Scientist: The target is a putative pterin-4-alpha-carbinolamine dehydratase from a Nitrososphaerota archaeon: MSVVKLLTKAKIESELKELDGWKLDRDFITKTFEFKTFMAGIRFVNDVAQIAEEEEHHPDIHIRYTTIRLSIQTHSEGGVTEWDIGLARRIENFLHQNPVTMR

The starting binder is a nanobody: QVQLQESGGGLVQAGGSLRLSCAASGSSIRYRTVTWYRQAPGKQREWVATMMFGDRKTYASSVEGRFTLSRDNAKNTVYLQMNSLKPEDTAVYYCNLYRARQEYWGQGTQVTVSS

The predicted pose of the binder on its target:
């Protein structure tokens, strides 16, 4: 059983340099995605949901028409841990393998 | 513990077909992303195809139209049907899945396509 710990702001910022568009916002990491159609955004949400289930770690998902914002933290720790960075990285790897339209 | 085992590889002539299997134990594949990679001698491992929840399938451009993914949840197995094989498809093929932030790989199965 591993114990997950809050990351320092410096460590988070370093990790986010490799995660294009992800930003630290207080105690969450967040990224906003824009889609050409509502259904493209919904399909992306379903893909993210599957990844989250596999990771056993889930983001907040905000849907505003064709704009999807993901916000991730480890709620039991009240901030950002390696689990949050890992989930973001999994999502970005998926997008690389599935070049769906983001506009 | 999650274990993956690939099978179905072998020697086949160009233009032929093979069906690879990725059998899993210790985790259901039903709600899991299962990915095929391959590695030819002296080359980096490359992505081949991904089977997602809900049977969504994506393929590398080099194999699209020739390779087809399918899944048998009762047998806990993902299949890669490989048609119109080319010498360039010669590689060790691996399947992979993620569970609880860990990545699991099979041992690989050799596919050799002769001209």
């Amino acid at each position: 059983m591993s114990v997950v710990k809050l990351l320092t702001k410096a460590k988070i910022e370093s990790e986010l340099k490799e995660l294009d568009g992800w930003k630290l916002d207080r105690d969450f990491i967040t990224k906003t995605f824009e889609f050409k159609t509502f259904m493209a955004g919904i399909r992306f949400v379903n893909d993210v949901a599957q990844i989250a289930e596999e990771e056993e770690h889930h983001p907040d998902i905000h849907i505003r028409y064709t704009t999807i914002r993901l916000s991730i933290q480890t709620h039991s720790e009240g901030g950002v841990t390696e689990w949050d960075i890992g989930l973001a990285r999994r999502i970005e790897n998926f997008l690389h393998q599935n070049p769906v339209t983001m506009r | 513990q999650v274990q993956l085992q690939e099978s179905g590889g072998g020697l086949v002539q160009a233009g032929g077909s093979l069906r690879l299997s990725c059998a899993a134990s210790g985790s259901s594949i039903r709600y899991r992303t299962v990915t095929w990679y391959r590695q030819a001698p002296g080359k980096q491992r490359e992505w081949v195809a991904t089977m997602m929840f809900g049977d969504r399938k994506t393929y590398a451009s080099s194999v699209e139209g020739r390779f087809t993914l399918s899944r048998d949840n009762a047998k806990n197995t993902v299949y890669l049907q490989m048609n119109s094989l080319k010498p360039e498809d010669t590689a060790v093929y691996y399947c992979n899945l993620y569970r609880a932030r860990q990545e699991y790989w099979g041992q690989g199965t050799q596919v050799t396509v002769s001209s």

Where do they meet?

Colleague: At a mostly helical site. The target offers an acidic stretch, with Asp47, Gln50 and Glu54 to Glu56, alongside Trp83, Arg90, Phe94, Gln97 and Asn98. All three binder CDR loops take part. Numbering is sequential along each chain. No binder here has been made or assayed; structures and binding effects alike are predictions.

Scientist: Each step edits the parent, the best design so far. What does R56Y/R101E do?

Colleague: It is predicted to impair binding severely. In the parent, Arg56 in CDR2 forms a salt bridge with target Asp47, while Arg101 in CDR3 hydrogen-bonds to the target's Glu55 backbone and lies against Trp83. The variant cannot be placed reliably. Removing positive charges and adding a negative one probably suits this acidic surface poorly.

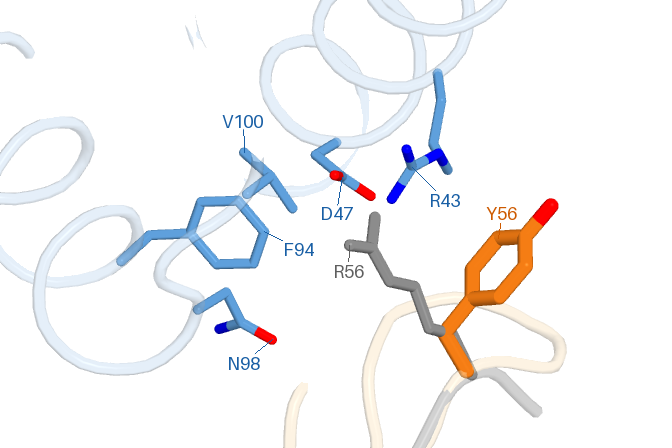
R56Y near target Asp47 and Phe94, with the old side chain gray, the new one orange and target residues blue. Here and below, any dashes link polar atoms that lie close in one sampled model; the text follows the consensus of the predictions, so the two can differ.

Scientist: And R56K/T58S?

Colleague: Predicted affinity increases greatly, and this becomes the parent. In CDR2, Lys56 stays positive but rests on target Phe94 instead of pairing with Asp47. Ser58 keeps threonine's hydrogen bond to target Asn98 and adds contact with Gln97. The slimmer side chains may fit better, though neither can be credited alone.

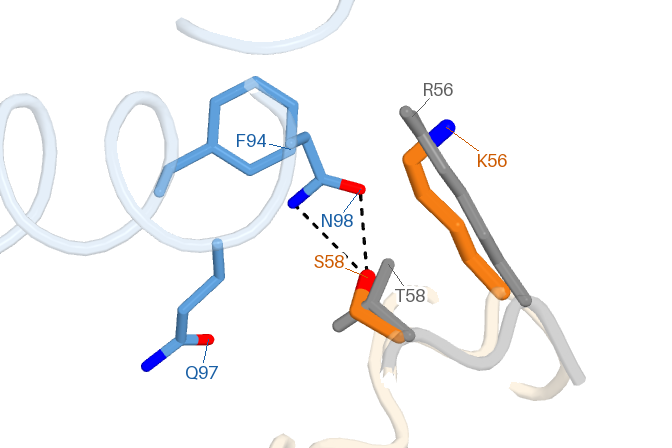
R56K/T58S with target Phe94, Gln97 and Asn98.

Scientist: What about S58T/R101K?

Colleague: The predicted effect is strongly negative. Thr58 touches target Asn98 but lacks serine's hydrogen bond and its Gln97 contact. Arg101 bonds to the target backbone at both Glu55 and Glu56, whereas lysine bonds only at Glu55. Arginine's branched tip may therefore matter beyond its charge.

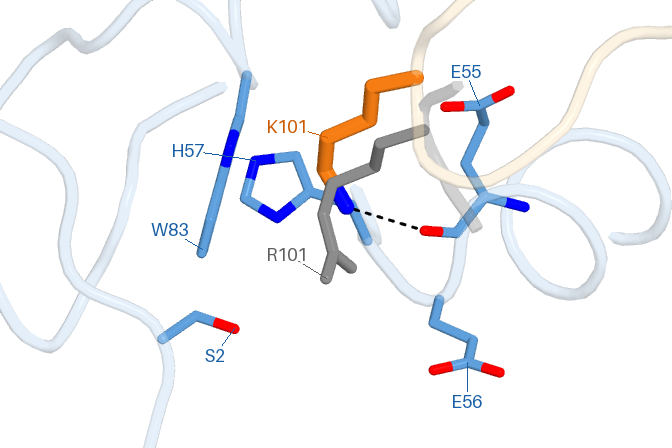
R101K with target Glu55, Glu56 and Trp83.

Scientist: How does T50V/F53H fare?

Colleague: It is predicted to be harmless but no gain, so the parent stays. In CDR2, Val50 swaps a hydrogen bond to target Gln97 for simple packing, and His53 keeps target Gln50 but loses Ile51. New bonds from binder Tyr31 and Ser58 may offset the losses.

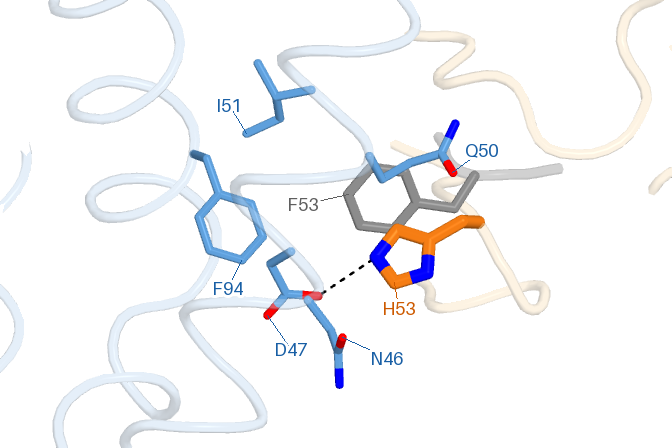
F53H with target Gln50 and Ile51.

Scientist: And F53T/Y98H?

Colleague: This step is predicted to improve binding, and both edits carry forward. Thr53 retains target Gln50 without Ile51, and His98 in CDR3 lies against target Arg90, as tyrosine does. Binder Ala100 gains contact with target Glu56, and Arg101 adds a backbone-to-backbone bond with Glu55. A closer CDR3 fit may outweigh the contacts that binder Lys56 and Ser58 lose.

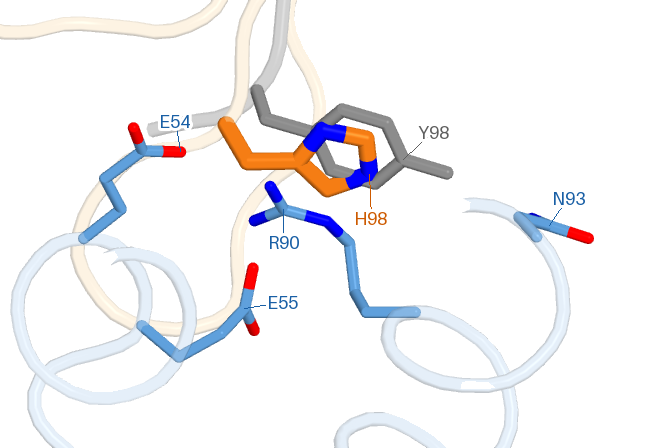
Y98H with target Glu54 and Arg90.

Scientist: What follows from T33A/S58N?

Colleague: A much weaker binder is expected, with no dependable pose. Thr33 in CDR1 hydrogen-bonds to target Glu54 through both side chain and backbone, and alanine has no hydroxyl. That loss is a plausible cause, though replacing Ser58, which only grazes the target, may also count.

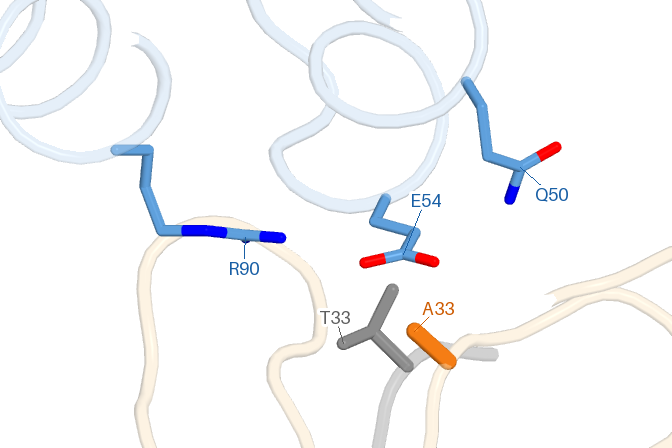
T33A with target Gln50, Glu54 and Arg90.

Scientist: What about M52R/T53F?

Colleague: Predicted affinity decreases sharply, and no trustworthy placement emerges. In the parent's CDR2, Met52 rests on target Phe94 and Thr53 on Gln50. Earlier parents tolerate Phe53, so suspicion falls on putting charged arginine at a hydrophobic contact.

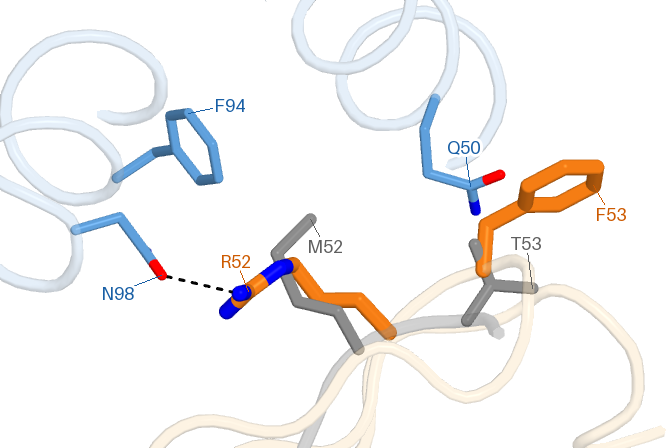
M52R/T53F with target Gln50 and Phe94.

Scientist: And R32S/R101N?

Colleague: The pair is predicted to be very harmful, leaving the pose uncertain. Arg32 in CDR1 only brushes the target, but Arg101 bonds to its Glu55 and Glu56 backbone and leans on His57 and Trp83. Neutral asparagine is probably too short to do the same.

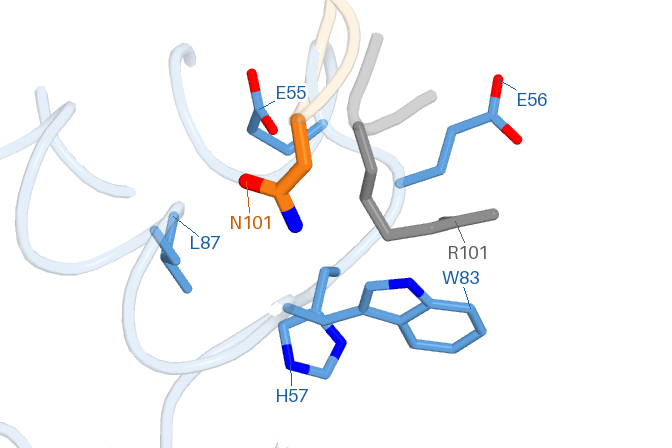
R101N with target Glu55, Glu56, His57 and Trp83.

Scientist: What does Y31F/G54Q/R99K do?

Colleague: The predicted effect is positive, making this the parent. The edited residues' contacts don't explain it: Phe31 in CDR1 loses a backbone bond to target Gln50, position 54 in CDR2 still has no lasting contact, and position 99 in CDR3 stays peripheral. The benefit may be indirect, since binder Arg32 now meets target Glu54, and Met52 gains contact with target Asp47 and a backbone bond to Gln50.

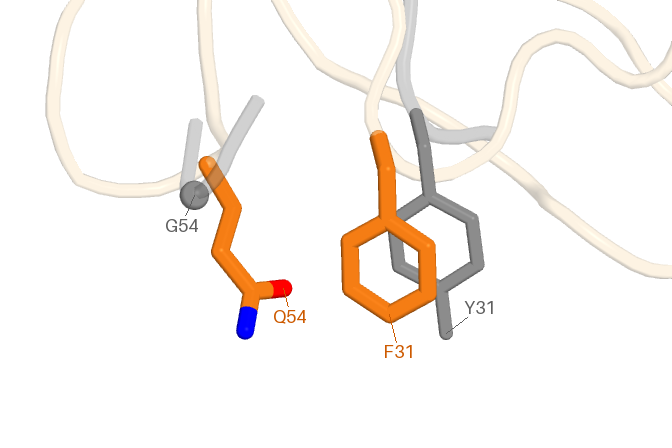
Y31F/G54Q on the binder.

Scientist: And M52F/S58Q?

Colleague: This is expected to be a far weaker binder. Yet Phe52 keeps methionine's contacts and adds target Ile51, while Gln58 presses on target Gln97 and Asn98, which serine only skims. The contacts don't account for the drop, and more contact need not mean a better fit.

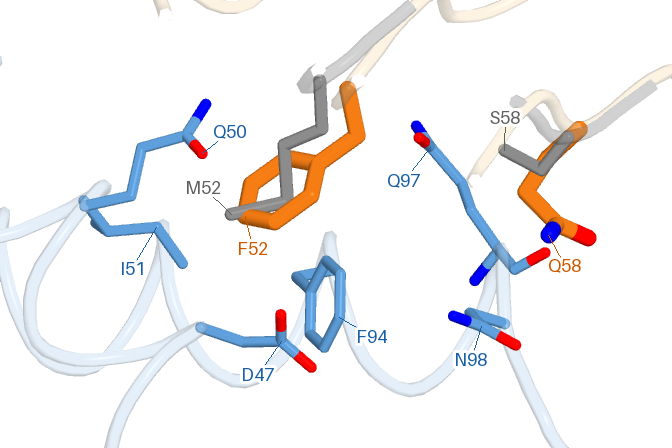
M52F/S58Q with target Ile51, Phe94, Gln97 and Asn98.

Scientist: How about S58G/K99Y?

Colleague: It is predicted to impair binding greatly. Binder position 58 loses a faint touch on target Gln97, and 99 one on Glu56, which explains little. Glycine might loosen the backbone, or losing lysine might reduce attraction to the target's glutamates.

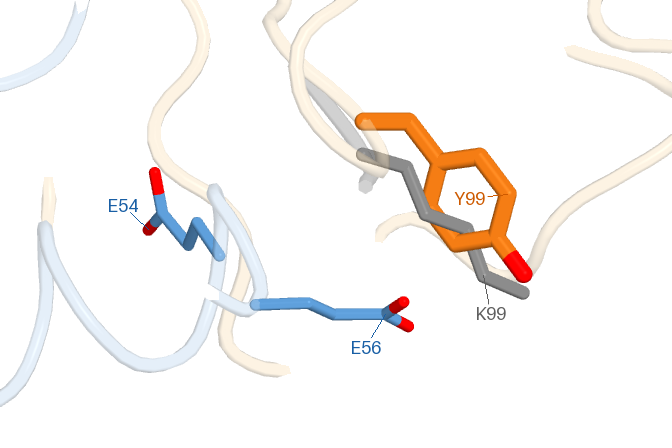
K99Y with target Glu54 and Glu56.

Scientist: And F31Y/S58R?

Colleague: Predicted affinity decreases steeply. Tyr31 recovers its backbone bond to target Gln50, and Arg58 sits more firmly against target Asn98 than serine does, so the contacts offer no clear cause.

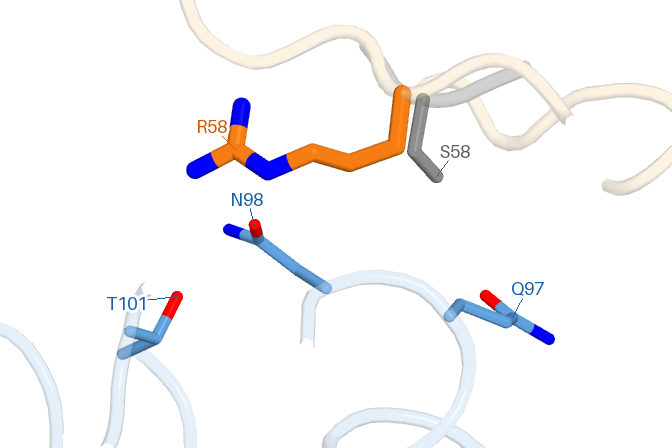
S58R with target Gln97 and Asn98.

Scientist: What comes of T33K/K99Y?

Colleague: The predicted effect is heavily negative, with no reliable pose. The parent's Thr33 hydrogen-bonds to target Gln50 and Glu54, and a long lysine probably cannot match that geometry despite its complementary charge. Tyr99, replacing a peripheral lysine again, may share the blame.

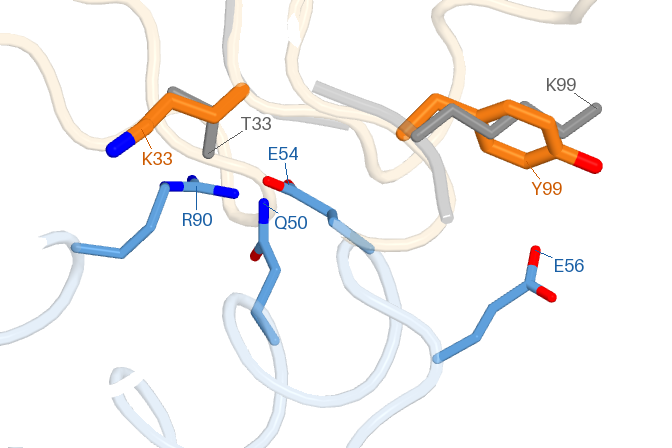
T33K/K99Y with target Gln50, Glu54 and Glu56.

Scientist: And F31A/R32G/T50S?

Colleague: Together they are predicted to be very harmful. Ser50 preserves the bond to target Gln97, but Ala31 loses its light contact and Gly32 scarcely reaches target Glu54. Binder Thr33 and Met52 lose their bonds to target Gln50, though new bonds form elsewhere. Trimming CDR1 may unsettle both loops.

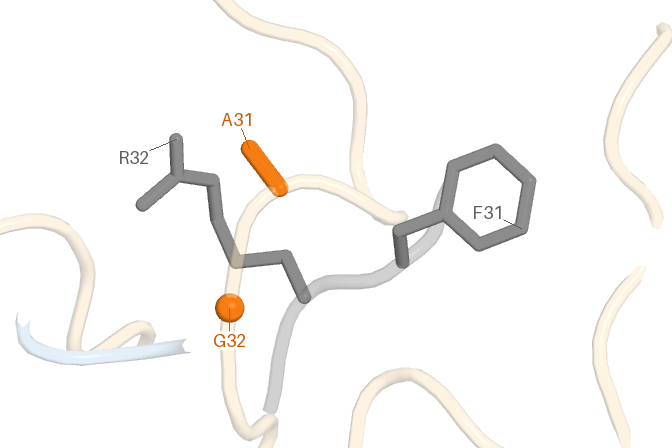
F31A/R32G on the binder.

Scientist: What about F31Y/T53I?

Colleague: A weaker binder is expected. Both positions go from grazing target Gln50 to engaging it, Tyr31 by a backbone bond and Ile53 by packing. Binder Thr33 and Met52 meanwhile lose their own bonds to Gln50, apparently a poor exchange.

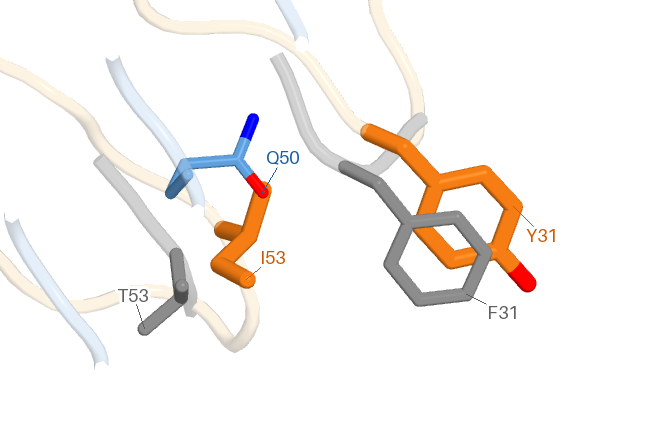
F31Y/T53I with target Gln50.

Scientist: And S58G/H98D/R101N?

Colleague: This step is predicted to impair binding badly, and the pose is unresolved. It replaces His98, which lies on target Arg90, and Arg101, which grips target Glu55, Glu56 and Trp83, besides trimming Ser58. Aspartate could in principle pair with Arg90, but a more negative CDR3 probably suits the neighbouring glutamates poorly.

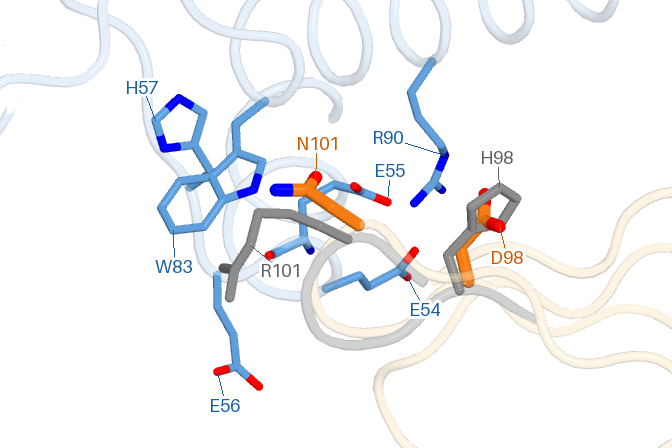
H98D/R101N with target Glu55, Trp83 and Arg90.

Scientist: How does F31Y/K56S fare?

Colleague: Predicted affinity decreases. Binder position 31 stays marginal. In this parent, Lys56 both pairs with target Asp47 and rests on Phe94, whereas serine hardly reaches Asp47. Lost charge and length are a likely cause, though F31Y may contribute.

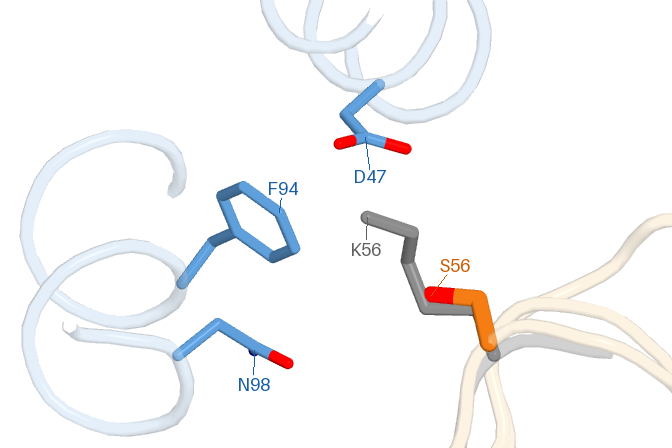
K56S with target Asp47 and Phe94.

Scientist: And T53I/A100K?

Colleague: The predicted effect is large and negative. Lys100 keeps alanine's backbone bond with target Glu54 and its contact with Glu56. Ile53 closes on target Gln50, and binder Met52 again loses its bond there. These modest changes don't explain the size of the drop.

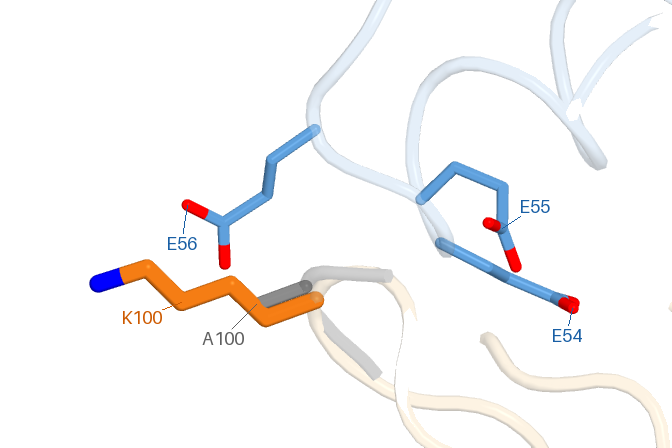
A100K with target Glu54, Glu55 and Glu56.

Scientist: Which design comes out best overall?

Colleague: The one carrying Y31F/F53T/G54Q/R56K/T58S/Y98H/R99K. Its interface is confidently modelled, and it is expected to be a much stronger binder than the start: QVQLQESGGGLVQAGGSLRLSCAASGSSIRFRTVTWYRQAPGKQREWVATMMTQDKKSYASSVEGRFTLSRDNAKNTVYLQMNSLKPEDTAVYYCNLHKARQEYWGQGTQVTVSS

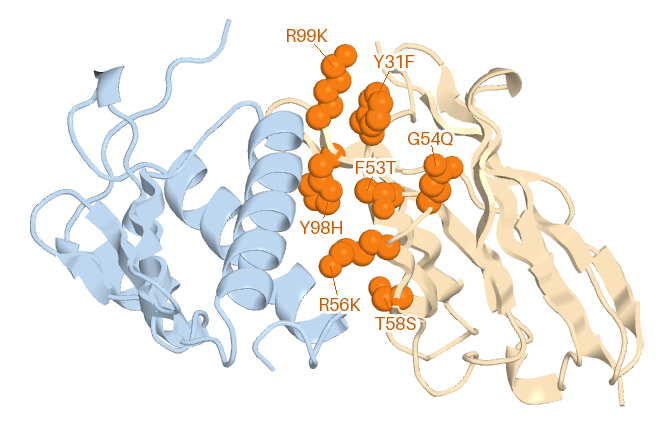
The whole final complex, with the target pale blue, the binder pale orange and side chains that differ from the start as orange spheres.

Scientist: So what does this target want from a binder?

Colleague: The predictions favor hydrogen bonds and well-placed positive charge along its acidic stretch. That means binder Arg101 against the target's Glu55 and Glu56 backbone and Trp83, Thr33 with its small hydroxyl at target Gln50 and Glu54, and Lys56 spanning target Asp47 and Phe94. They also favor flexible, hydrophobic Met52 on target Phe94, small Ala100 by Glu56, His98 on Arg90 and Arg32 on Glu54. Framework Trp47 and CDR2 Thr50 meet target Gln97, with serine preferred at binder position 58.

They disfavor acidic CDR3 edits, replacing binder Arg101, Thr33 or Met52, trimming CDR1, and adding bulk merely to gain contact. Since every step combines edits, each single-position preference remains an inference.